# A minibinder for a DUF4240 helical surface

How does a small protein grip a surface where short nonpolar side chains lie among hydroxyls and acids? It must cover the nonpolar parts without leaving polar groups buried and unpaired. That is the problem posed by this mostly helical site on a DUF4240 domain-containing protein from Chitinophagaceae.

Target sequence: MNEQKFWEIIETAWAASPELNSLRLETLVNNHPSQIEELNLALNDIITDNYCTILYTLEKEPFQKYVQILEEKLHHIDRKEIHEYTDGSDDGFLYARCFIVGMGQQYYNMVDKDPSKATMDAEAEIFGFAAYDIYEEKFEEECTRNLLHNIETGSNPNGGW

Starting binder, 69 residues: MEFWTAEEMEEFVEEHREEVFEALVIFMEDEGVEDAEEEARRQFKELSPTQIFFTLLRLFNEYQRRKNQ

Co-folded model of the target and the binder:
């Protein structure tokens, strides 16, 4: 498990729903608000189902590394400049960051480079916590959270809080 | 288990079409799907190879869940 495979899992979850995947890739170019709302609903439903199907196949150690990378990606975009373009609550910003990760590497990198590309009112709590739920179901233990990459809003010391 | 990309899923289904079809029927019958052979034929006609692989993977995951309970 590495960063490339992390993103490939998310891309494959979208590829399993070809029409929604085409809409996602088109939306990244055009940024239409109504398309983002449809994609946000899909991310928390059918795309999460596809994603959980893939995650259930992971062995314990690759899965732990997957979760570590997920936490790194969420922690890295825990920044005040990104928060200002999203829906204002602390919990809402965590779920907005989950949406940014769930849309895939291309969108994630766009927002990382240009915070104004972050989307208001797009939240993906169901997608964001799916890995913890599947890990605990499959291995019958809690997934250890990494204190170095705390995912809570305002926890990144380099985030300008 | 090794992670499968969408491209690898497509290649597997295309190289092993009969085996994938037979597996779909077996697992669908195990899940209680009515007329599993007809449903598997529909999937091979209407769905992409990646979608077919995902159906098989979901059925396999459910089988494993039942065995572990």
């Amino acid at each position: 498990m590495n960063e490339q495979k992390f993103w490939e899992i998310i891309e494959t979850a979208w590829a399993a729903s070809p029409e929604l995947n085409s809409l996602r890739l088109e939306t990244l170019v055009n940024n239409h608000p109504s398309q983002i709302e449809e994609l946000n609903l899909a991310l928390n439903d059918i795309i999460t189902d596809n994603y959980c199907t893939i995650l259930y196949t992971l062995e314990k150690e690759p899965f732990q590394k997957y979760v570590q990378i997920l936490e790194e990606k969420l922690h890295h975009i825990d920044r005040k400049e990104i928060h200002e373009y999203t829906d204002g609550s602390d919990d809402g910003f965590l779920y907005a960051r989950c949406f940014i990760v769930g849309m895939g590497q291309q969108y994630y990198n766009m927002v990382d480079k240009d915070p104004s590309k972050a989307t208001m009112d797009a939240e993906a709590e169901i997608f964001g916590f799916a890995a913890y739920d599947i890990y605990e179901e499959k291995f019958e233990e809690e997934c250890t959270r990494n204190l170095l990459h705390n995912i809570e809003t305002g926890s990144n010391p380099n985030g300008g809080w | 288990m090794e992670f499968w990309t969408a491209e690898e899923m497509e290649e597997f289904v295309e190289e092993h079409r009969e085996e994938v079809f037979e597996a779909l029927v077996i697992f669908m019958e195990d899940e209680g799907v009515e007329d599993a052979e007809e449903e598997a034929r529909r999937q091979f006609k209407e769905l992409s190879p990646t979608q077919i692989f995902f159906t098989l993977l979901r059925l396999f995951n459910e089988y494993q869940r039942r065995k572990n309970q």

All structures and binding effects here are model predictions, and experiments might show otherwise. Each mutant is made from the working design, initially the starting binder, and replaces it only if predicted to bind better.

## The N-terminal loop and helix 4

Binder Thr5 grazes target Glu8 and Thr12, while binder Phe53 has no steady contact. Would one anticipate weaker predicted binding with Thr5 to Pro and Phe53 to Tyr? Yes, much weaker binding is predicted. The binder docks differently, with Pro5 against target Thr57 and Tyr53 still unengaged. Proline restricts the backbone and may redirect the loop here.

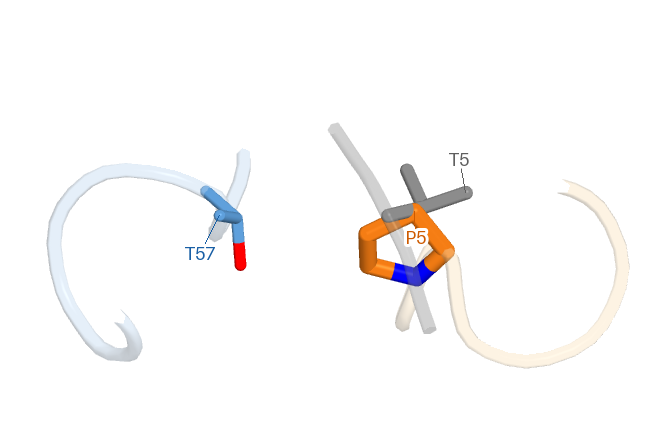
Thr5 to Pro near target Thr57, with the old binder overlaid on the new pose; old side chains are gray, new ones orange and target residues blue. In every panel, a dashed line is a polar contact in that particular model; the text goes by what most predictions agree on, which may be fewer bonds.

Binder Arg65 lies against target Tyr56 and forms a salt bridge with Glu137. Does Arg65 to Lys, together with Thr5 to Pro, gain or lose predicted affinity? It loses a great deal of predicted affinity. The pose shifts again: Pro5 meets target Thr57, and Lys65 pairs with target Asp49. The shared proline is the natural suspect, at least in this starting sequence.

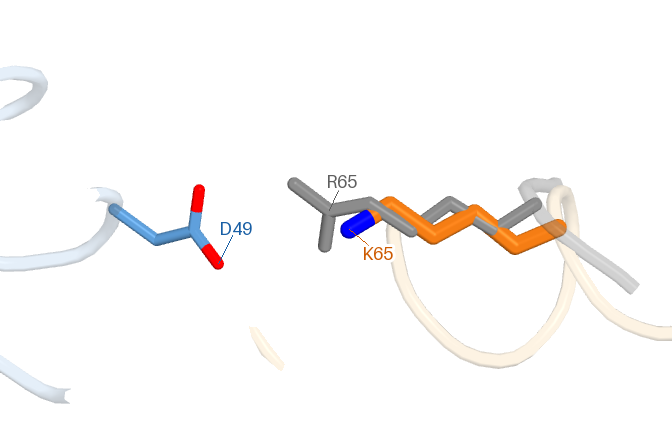
Arg65 to Lys near target Asp49, with the old binder overlaid on the new pose.

Binder Phe3 rests on target Glu8, Ile9 and Ile54; binder Arg58 hydrogen-bonds to target Asn50 and leans on Thr53. True or false: with Phe3 to Tyr and Arg58 to Phe, the binder is expected to bind less well. True, predicted binding is far weaker. No reliable pose emerges. Either the added hydroxyl or the removal of a hydrogen-bond donor could be responsible.

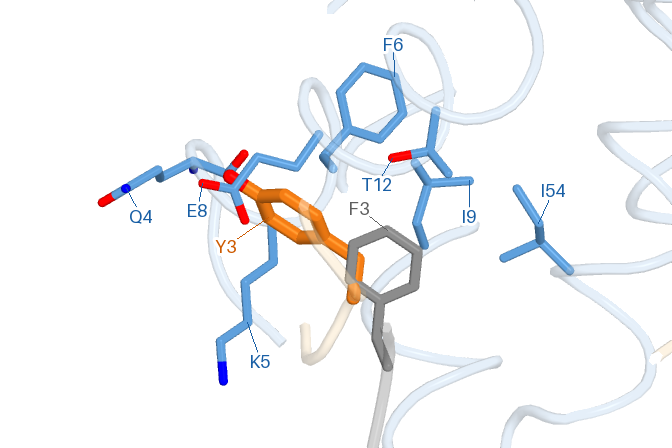
Phe3 to Tyr, overlaid on the earlier pose, near target Glu8, Ile9 and Ile54.

Binder Phe54 spans target Thr12, Ala16, Asn50, Thr53 and Ile54. Would Phe54 to Leu, with Phe3 to Tyr, make the binder better? Probably not; it looks far worse. Leu54 reaches only target Ala16, Asn50 and Ile54. Tyr3 hydrogen-bonds to target Glu8 and touches Lys5 and Ile9, but leaves Ile54. The hydroxyl may draw the ring off its nonpolar seat, though neither mutation is tested alone.

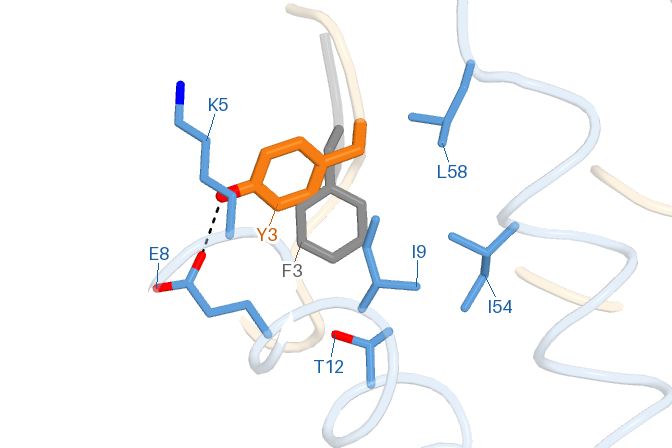
Phe3 to Tyr among target Lys5, Glu8, Ile9 and Ile54.

Binder Gln51 sits against target Pro18. Before ordering a mutant with Gln51 to Leu and Arg58 to Lys, should we expect better or worse binding? Worse; predicted binding drops sharply. The model finds no convincing pose, so contacts cannot tell us which mutation matters.

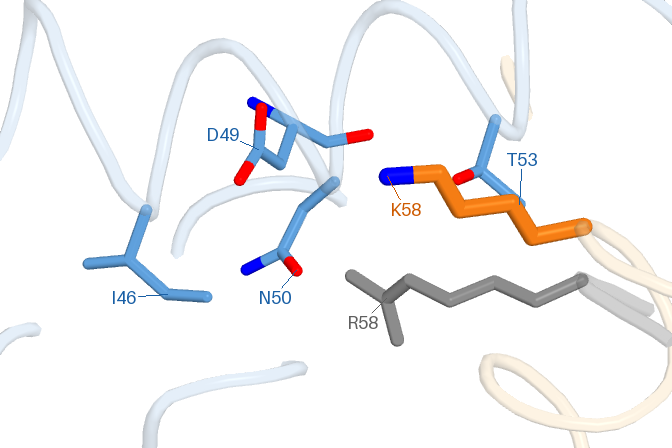
Arg58 to Lys, overlaid on the earlier pose, near target Asn50 and Thr53.

## Around target Ala16 and Pro18

Is weaker binding expected from Gln51 to Glu, at that Pro18 contact, plus Thr5 to Ile in the binder's lightly touching loop? Yes, weaker binding is predicted. Ile5 settles on target Glu8, and Glu51 stays on Pro18. A charge beside a nonpolar ring may be costly, as may a hydrocarbon beside an acid.

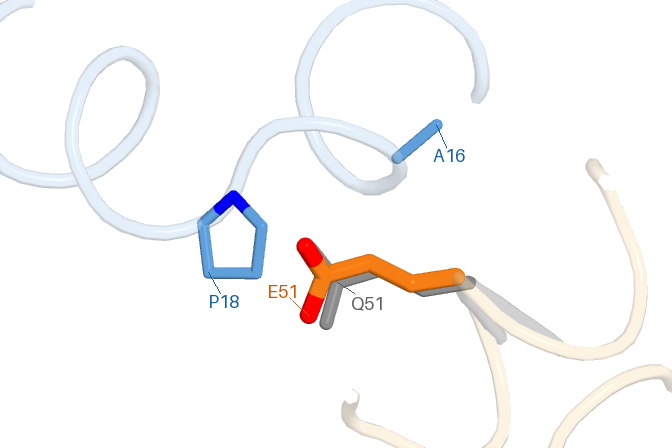
Gln51 to Glu beside target Ala16 and Pro18.

Binder Trp4 skims target Thr12, and binder Thr50 skims target Ala15 and Ala16. Do Trp4 to Met and Thr50 to Val gain or lose modelled affinity? They gain predicted affinity, and this mutant becomes the working design. Val50 packs against target Ala16, while Met4 remains marginal. Binder Phe3 adds target Thr12 and binder Thr5 closes on Glu8, though binder Leu57 leaves target Thr57. Trading a hydroxyl for a methyl plausibly suits the alanine patch, but the two mutations share the credit.

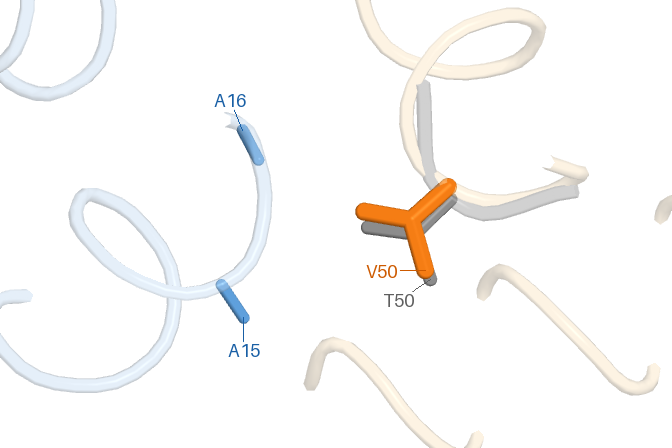
Thr50 to Val beside target Ala15 and Ala16.

Binder Phe54 still covers the middle of the site, and Arg65 holds target Tyr56 and Glu137. True or false: Phe54 to Val with Arg65 to Lys weakens computed binding. False; it is predicted to bind about as well, so the working design stays. Lys65 keeps both partners, while Val54 touches only target Ala16 and Thr53. Binder Arg58 loses its hold, and binder Leu57 moves from target Thr53 to Thr57. Binder Val50 and Gln51 gain target Ala15 and Ala16 respectively, which may compensate.

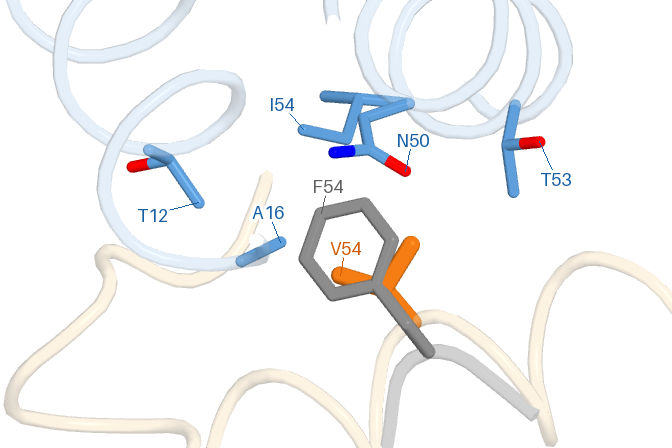
Phe54 to Val among target Thr12, Ala16, Asn50, Thr53 and Ile54.

## The two ends of the interface

Binder Asn61 hydrogen-bonds to the backbone of target Thr53 and rests on Tyr56, alongside binder Arg65. Would Asn61 to Phe and Arg65 to Met improve the binder? Probably not; it looks much worse. Phe61 lies on target Tyr56 and Thr57, and Met65 only brushes Glu137. The new packing apparently cannot repay the lost hydrogen bond and salt bridge.

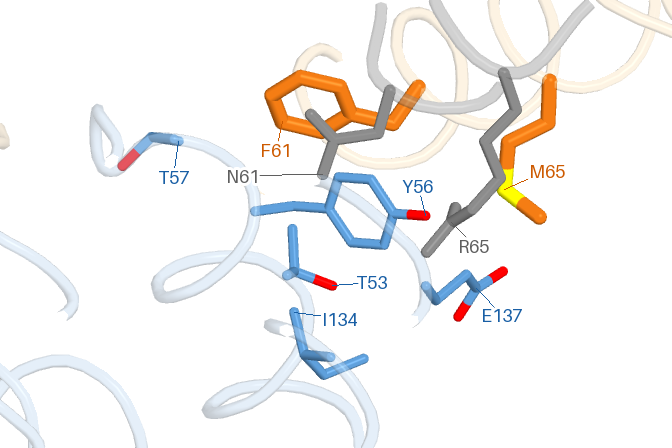
Asn61 to Phe and Arg65 to Met near target Thr53, Tyr56 and Glu137.

Binder Met1 grazes target Thr57 and Glu59, and binder Thr5 now rests on target Glu8. Is a mutant with Met1 to His and Thr5 to Gln worth ordering? Probably not; predicted binding drops. His1 has no lasting contact, and Gln5 stays on Glu8. These small differences do not clearly explain the loss.

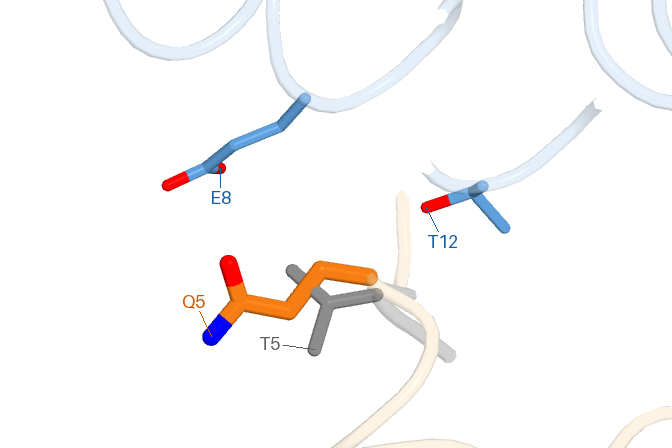
Thr5 to Gln beside target Glu8 and Thr12.

Binder Phe3 covers target Glu8, Ile9, Thr12 and Ile54, while binder Asn68 just reaches target Tyr56. Would one anticipate weaker predicted binding with Phe3 to Leu and Asn68 to Asp? Yes, a loss is expected. Leu3 retains only target Ile9, and Asp68 makes no steady contact. Leucine is probably too small to replace the ring, though the added acid may also contribute.

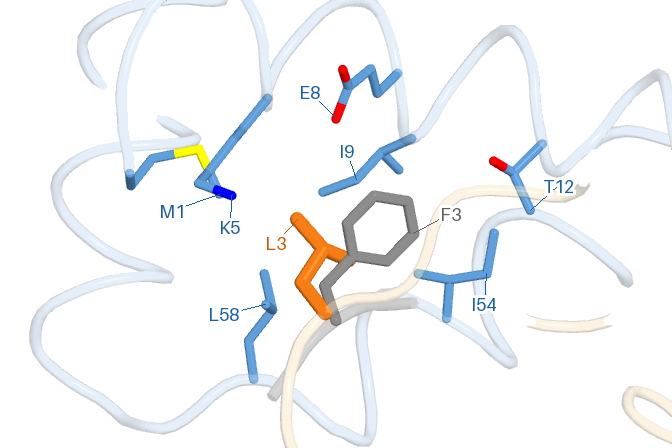
Phe3 to Leu among target Glu8, Ile9, Thr12 and Ile54.

Binder Gln64 brushes target Tyr56, next to Arg65 and its salt bridge. Do Gln64 to Met and Arg65 to His gain or lose computed affinity? The predicted loss is large. Met64 disengages, and His65 hardly reaches target Tyr56 or Glu137. Shorter and mostly uncharged, histidine seems unable to do what arginine and lysine do here.

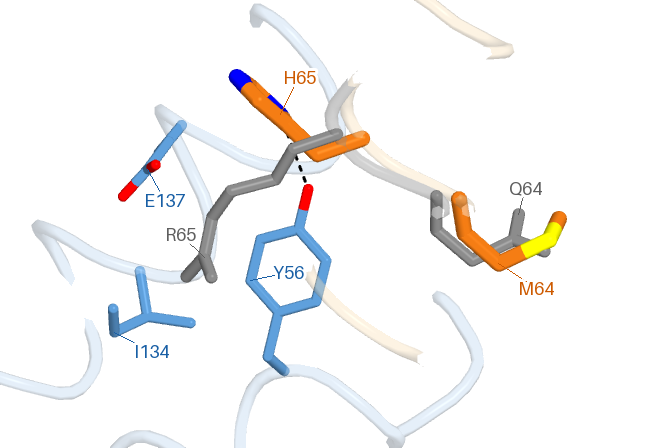
Arg65 to His and Gln64 to Met near target Tyr56, Ile134 and Glu137.

Binder Thr5 sits on target Glu8, and Phe54 bridges the target's Thr12 and Thr53 helices. True or false: Thr5 to Pro with Phe54 to Val is expected to weaken binding. False; predicted binding improves, and this becomes the working design. Pro5 stays on Glu8, and binder Ala6 now packs against target Thr12. Val54 touches target Ala16 and Thr53, and binder Val50 and Gln51 again gain the alanines, while binder Leu57 and Arg58 loosen around target Thr53.

Since Val54 brought no gain alongside Lys65, proline may be helping by stiffening the loop. Its earlier mutants lacked Met4, Val50 and Val54, so its value seems to depend on context.

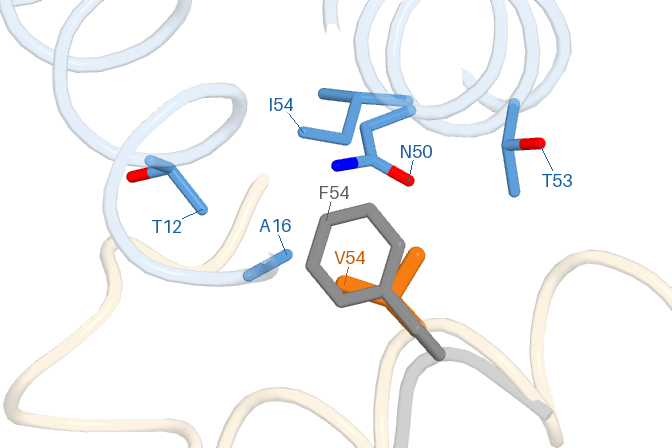
Phe54 to Val among target Thr12, Ala16, Asn50, Thr53 and Ile54.

## Helix 4 and the periphery

Binder Arg58 now only grazes target Thr53, while Arg65 keeps Tyr56 and Glu137. Would Arg58 to Lys and Arg65 to Lys make the binder better? Probably not; it looks unchanged. Each lysine reproduces its arginine's contacts. Position 58 may be tolerant now that its hydrogen bond is already gone.

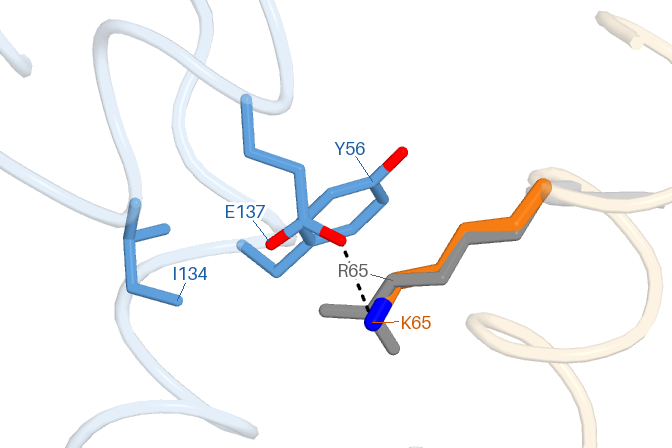
Arg65 to Lys near target Tyr56, Ile134 and Glu137.

Binder Glu34 lies in a loop with no steady target contact. If we order Glu34 to Pro with Arg65 to Lys, is binding expected to be better or worse? Neither; the prediction is about the same. Pro34 stays unengaged, and Lys65 preserves the target Tyr56 contact and Glu137 salt bridge.

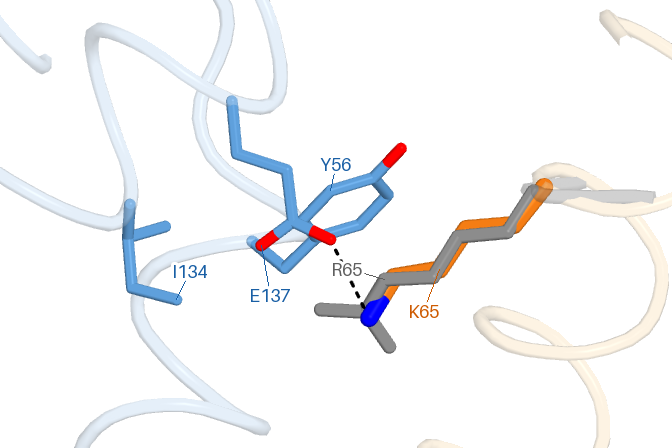
Arg65 to Lys beside target Tyr56 and Glu137.

Binder Glu31 has no stable target partner, and binder Ser48 skims target Pro18. Is weaker binding expected with Glu31 to Ile and Ser48 to Asp? Yes, weaker binding is predicted. Asp48 presses on Pro18, while Ile31 stays unengaged. Binder Val54 gains target Asn50, and binder Arg58 hydrogen-bonds to the target Asp49 backbone. As with Glu51, an acid against Pro18 may be the cost.

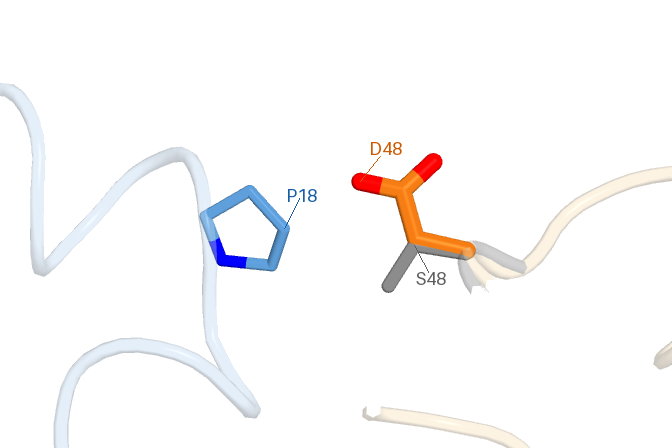
Ser48 to Asp beside target Pro18.

Binder Asp30 makes no lasting target contact. Does Asp30 to Glu, with Arg65 to Lys at the salt bridge, gain or lose modelled affinity? Neither; predicted affinity is essentially unchanged. Glu30 remains unengaged, and Lys65 again holds target Tyr56 and Glu137, suggesting that either long cation serves.

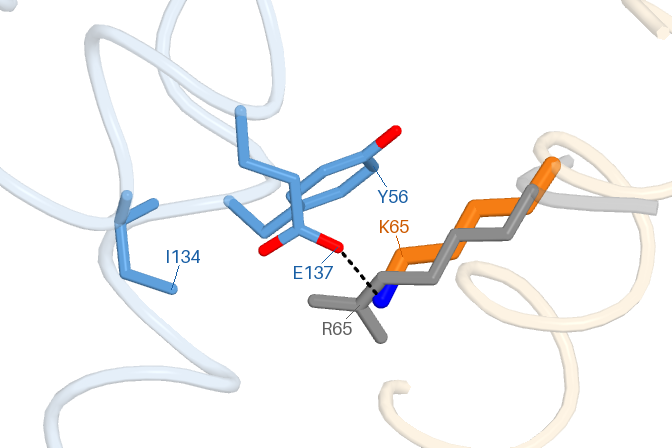
Arg65 to Lys with target Tyr56, Ile134 and Glu137.

Binder Val54 nestles against target Ala16 and Thr53, and Asn68 brushes target Tyr56. True or false: Val54 to Lys with Asn68 to Phe weakens computed binding. True; it is predicted to bind far less well. No trustworthy pose remains. Burying a charge mid-interface is the likelier cause, though Phe68 cannot be excluded.

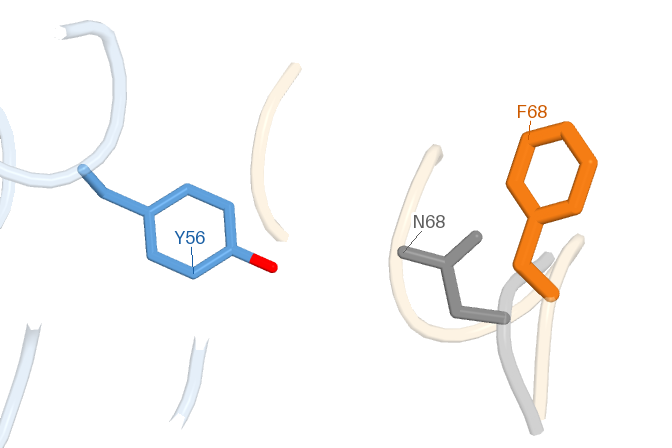
Asn68 to Phe, overlaid on the earlier pose, near target Tyr56.

Binder Met4 grazes target Thr12, and binder Leu57 rests on target Thr57. Would Met4 to Thr and Leu57 to Thr improve the binder? Probably not; it looks far worse. Thr4 loses contact, and the binder's new Thr57 touches target Thr53 instead. Both substitutions shorten a nonpolar side chain and add a hydroxyl, which probably thins the packing.

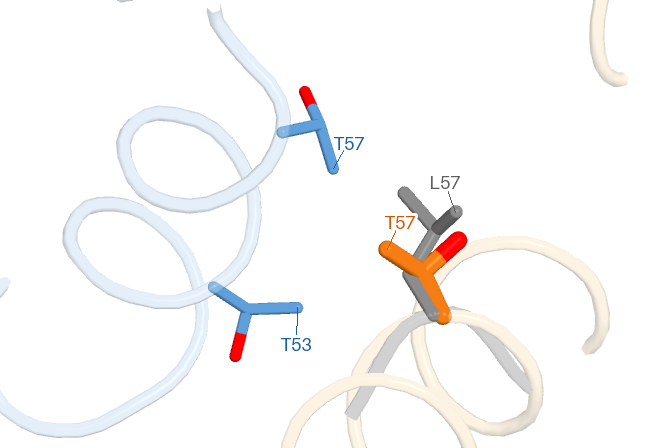
Binder Leu57 to Thr near target Thr53 and Thr57.

## What this surface asks of a binder

The best design carries Trp4 to Met, Thr5 to Pro, Thr50 to Val and Phe54 to Val. It has a confidently modelled interface and is predicted to bind far better than the starting binder.

Final sequence: MEFMPAEEMEEFVEEHREEVFEALVIFMEDEGVEDAEEEARRQFKELSPVQIFVTLLRLFNEYQRRKNQ

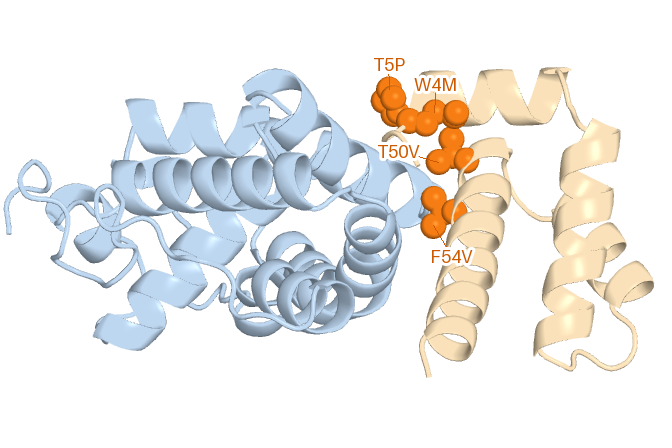
The final complex, with the target pale blue, the binder pale orange and mutated side chains as orange spheres.

At the binder's N-terminal end, the predictions favor Phe3 over target Glu8, Ile9, Thr12 and Ile54. Binder Ala6 packs on target Thr12 and hydrogen-bonds to it through the backbone, with Met9 alongside. Pro5 is favored only in the company of the other retained mutations.

Along helix 4, they favor compact nonpolar Val50 and Val54 around target Ala16, neutral Gln51 at target Pro18, and Leu57 against target Thr57. Polar anchors finish the interface: binder Asn61 for the target Thr53 backbone, and arginine or lysine at 65 for target Tyr56 and Glu137.

Because mutations came in pairs, the cautions are inferences. The predictions discourage tyrosine or leucine at binder position 3, acids facing target Pro18, lysine at 54, threonine at 57, and any change that gives up the hydrogen bond at 61 or the positive charge at 65.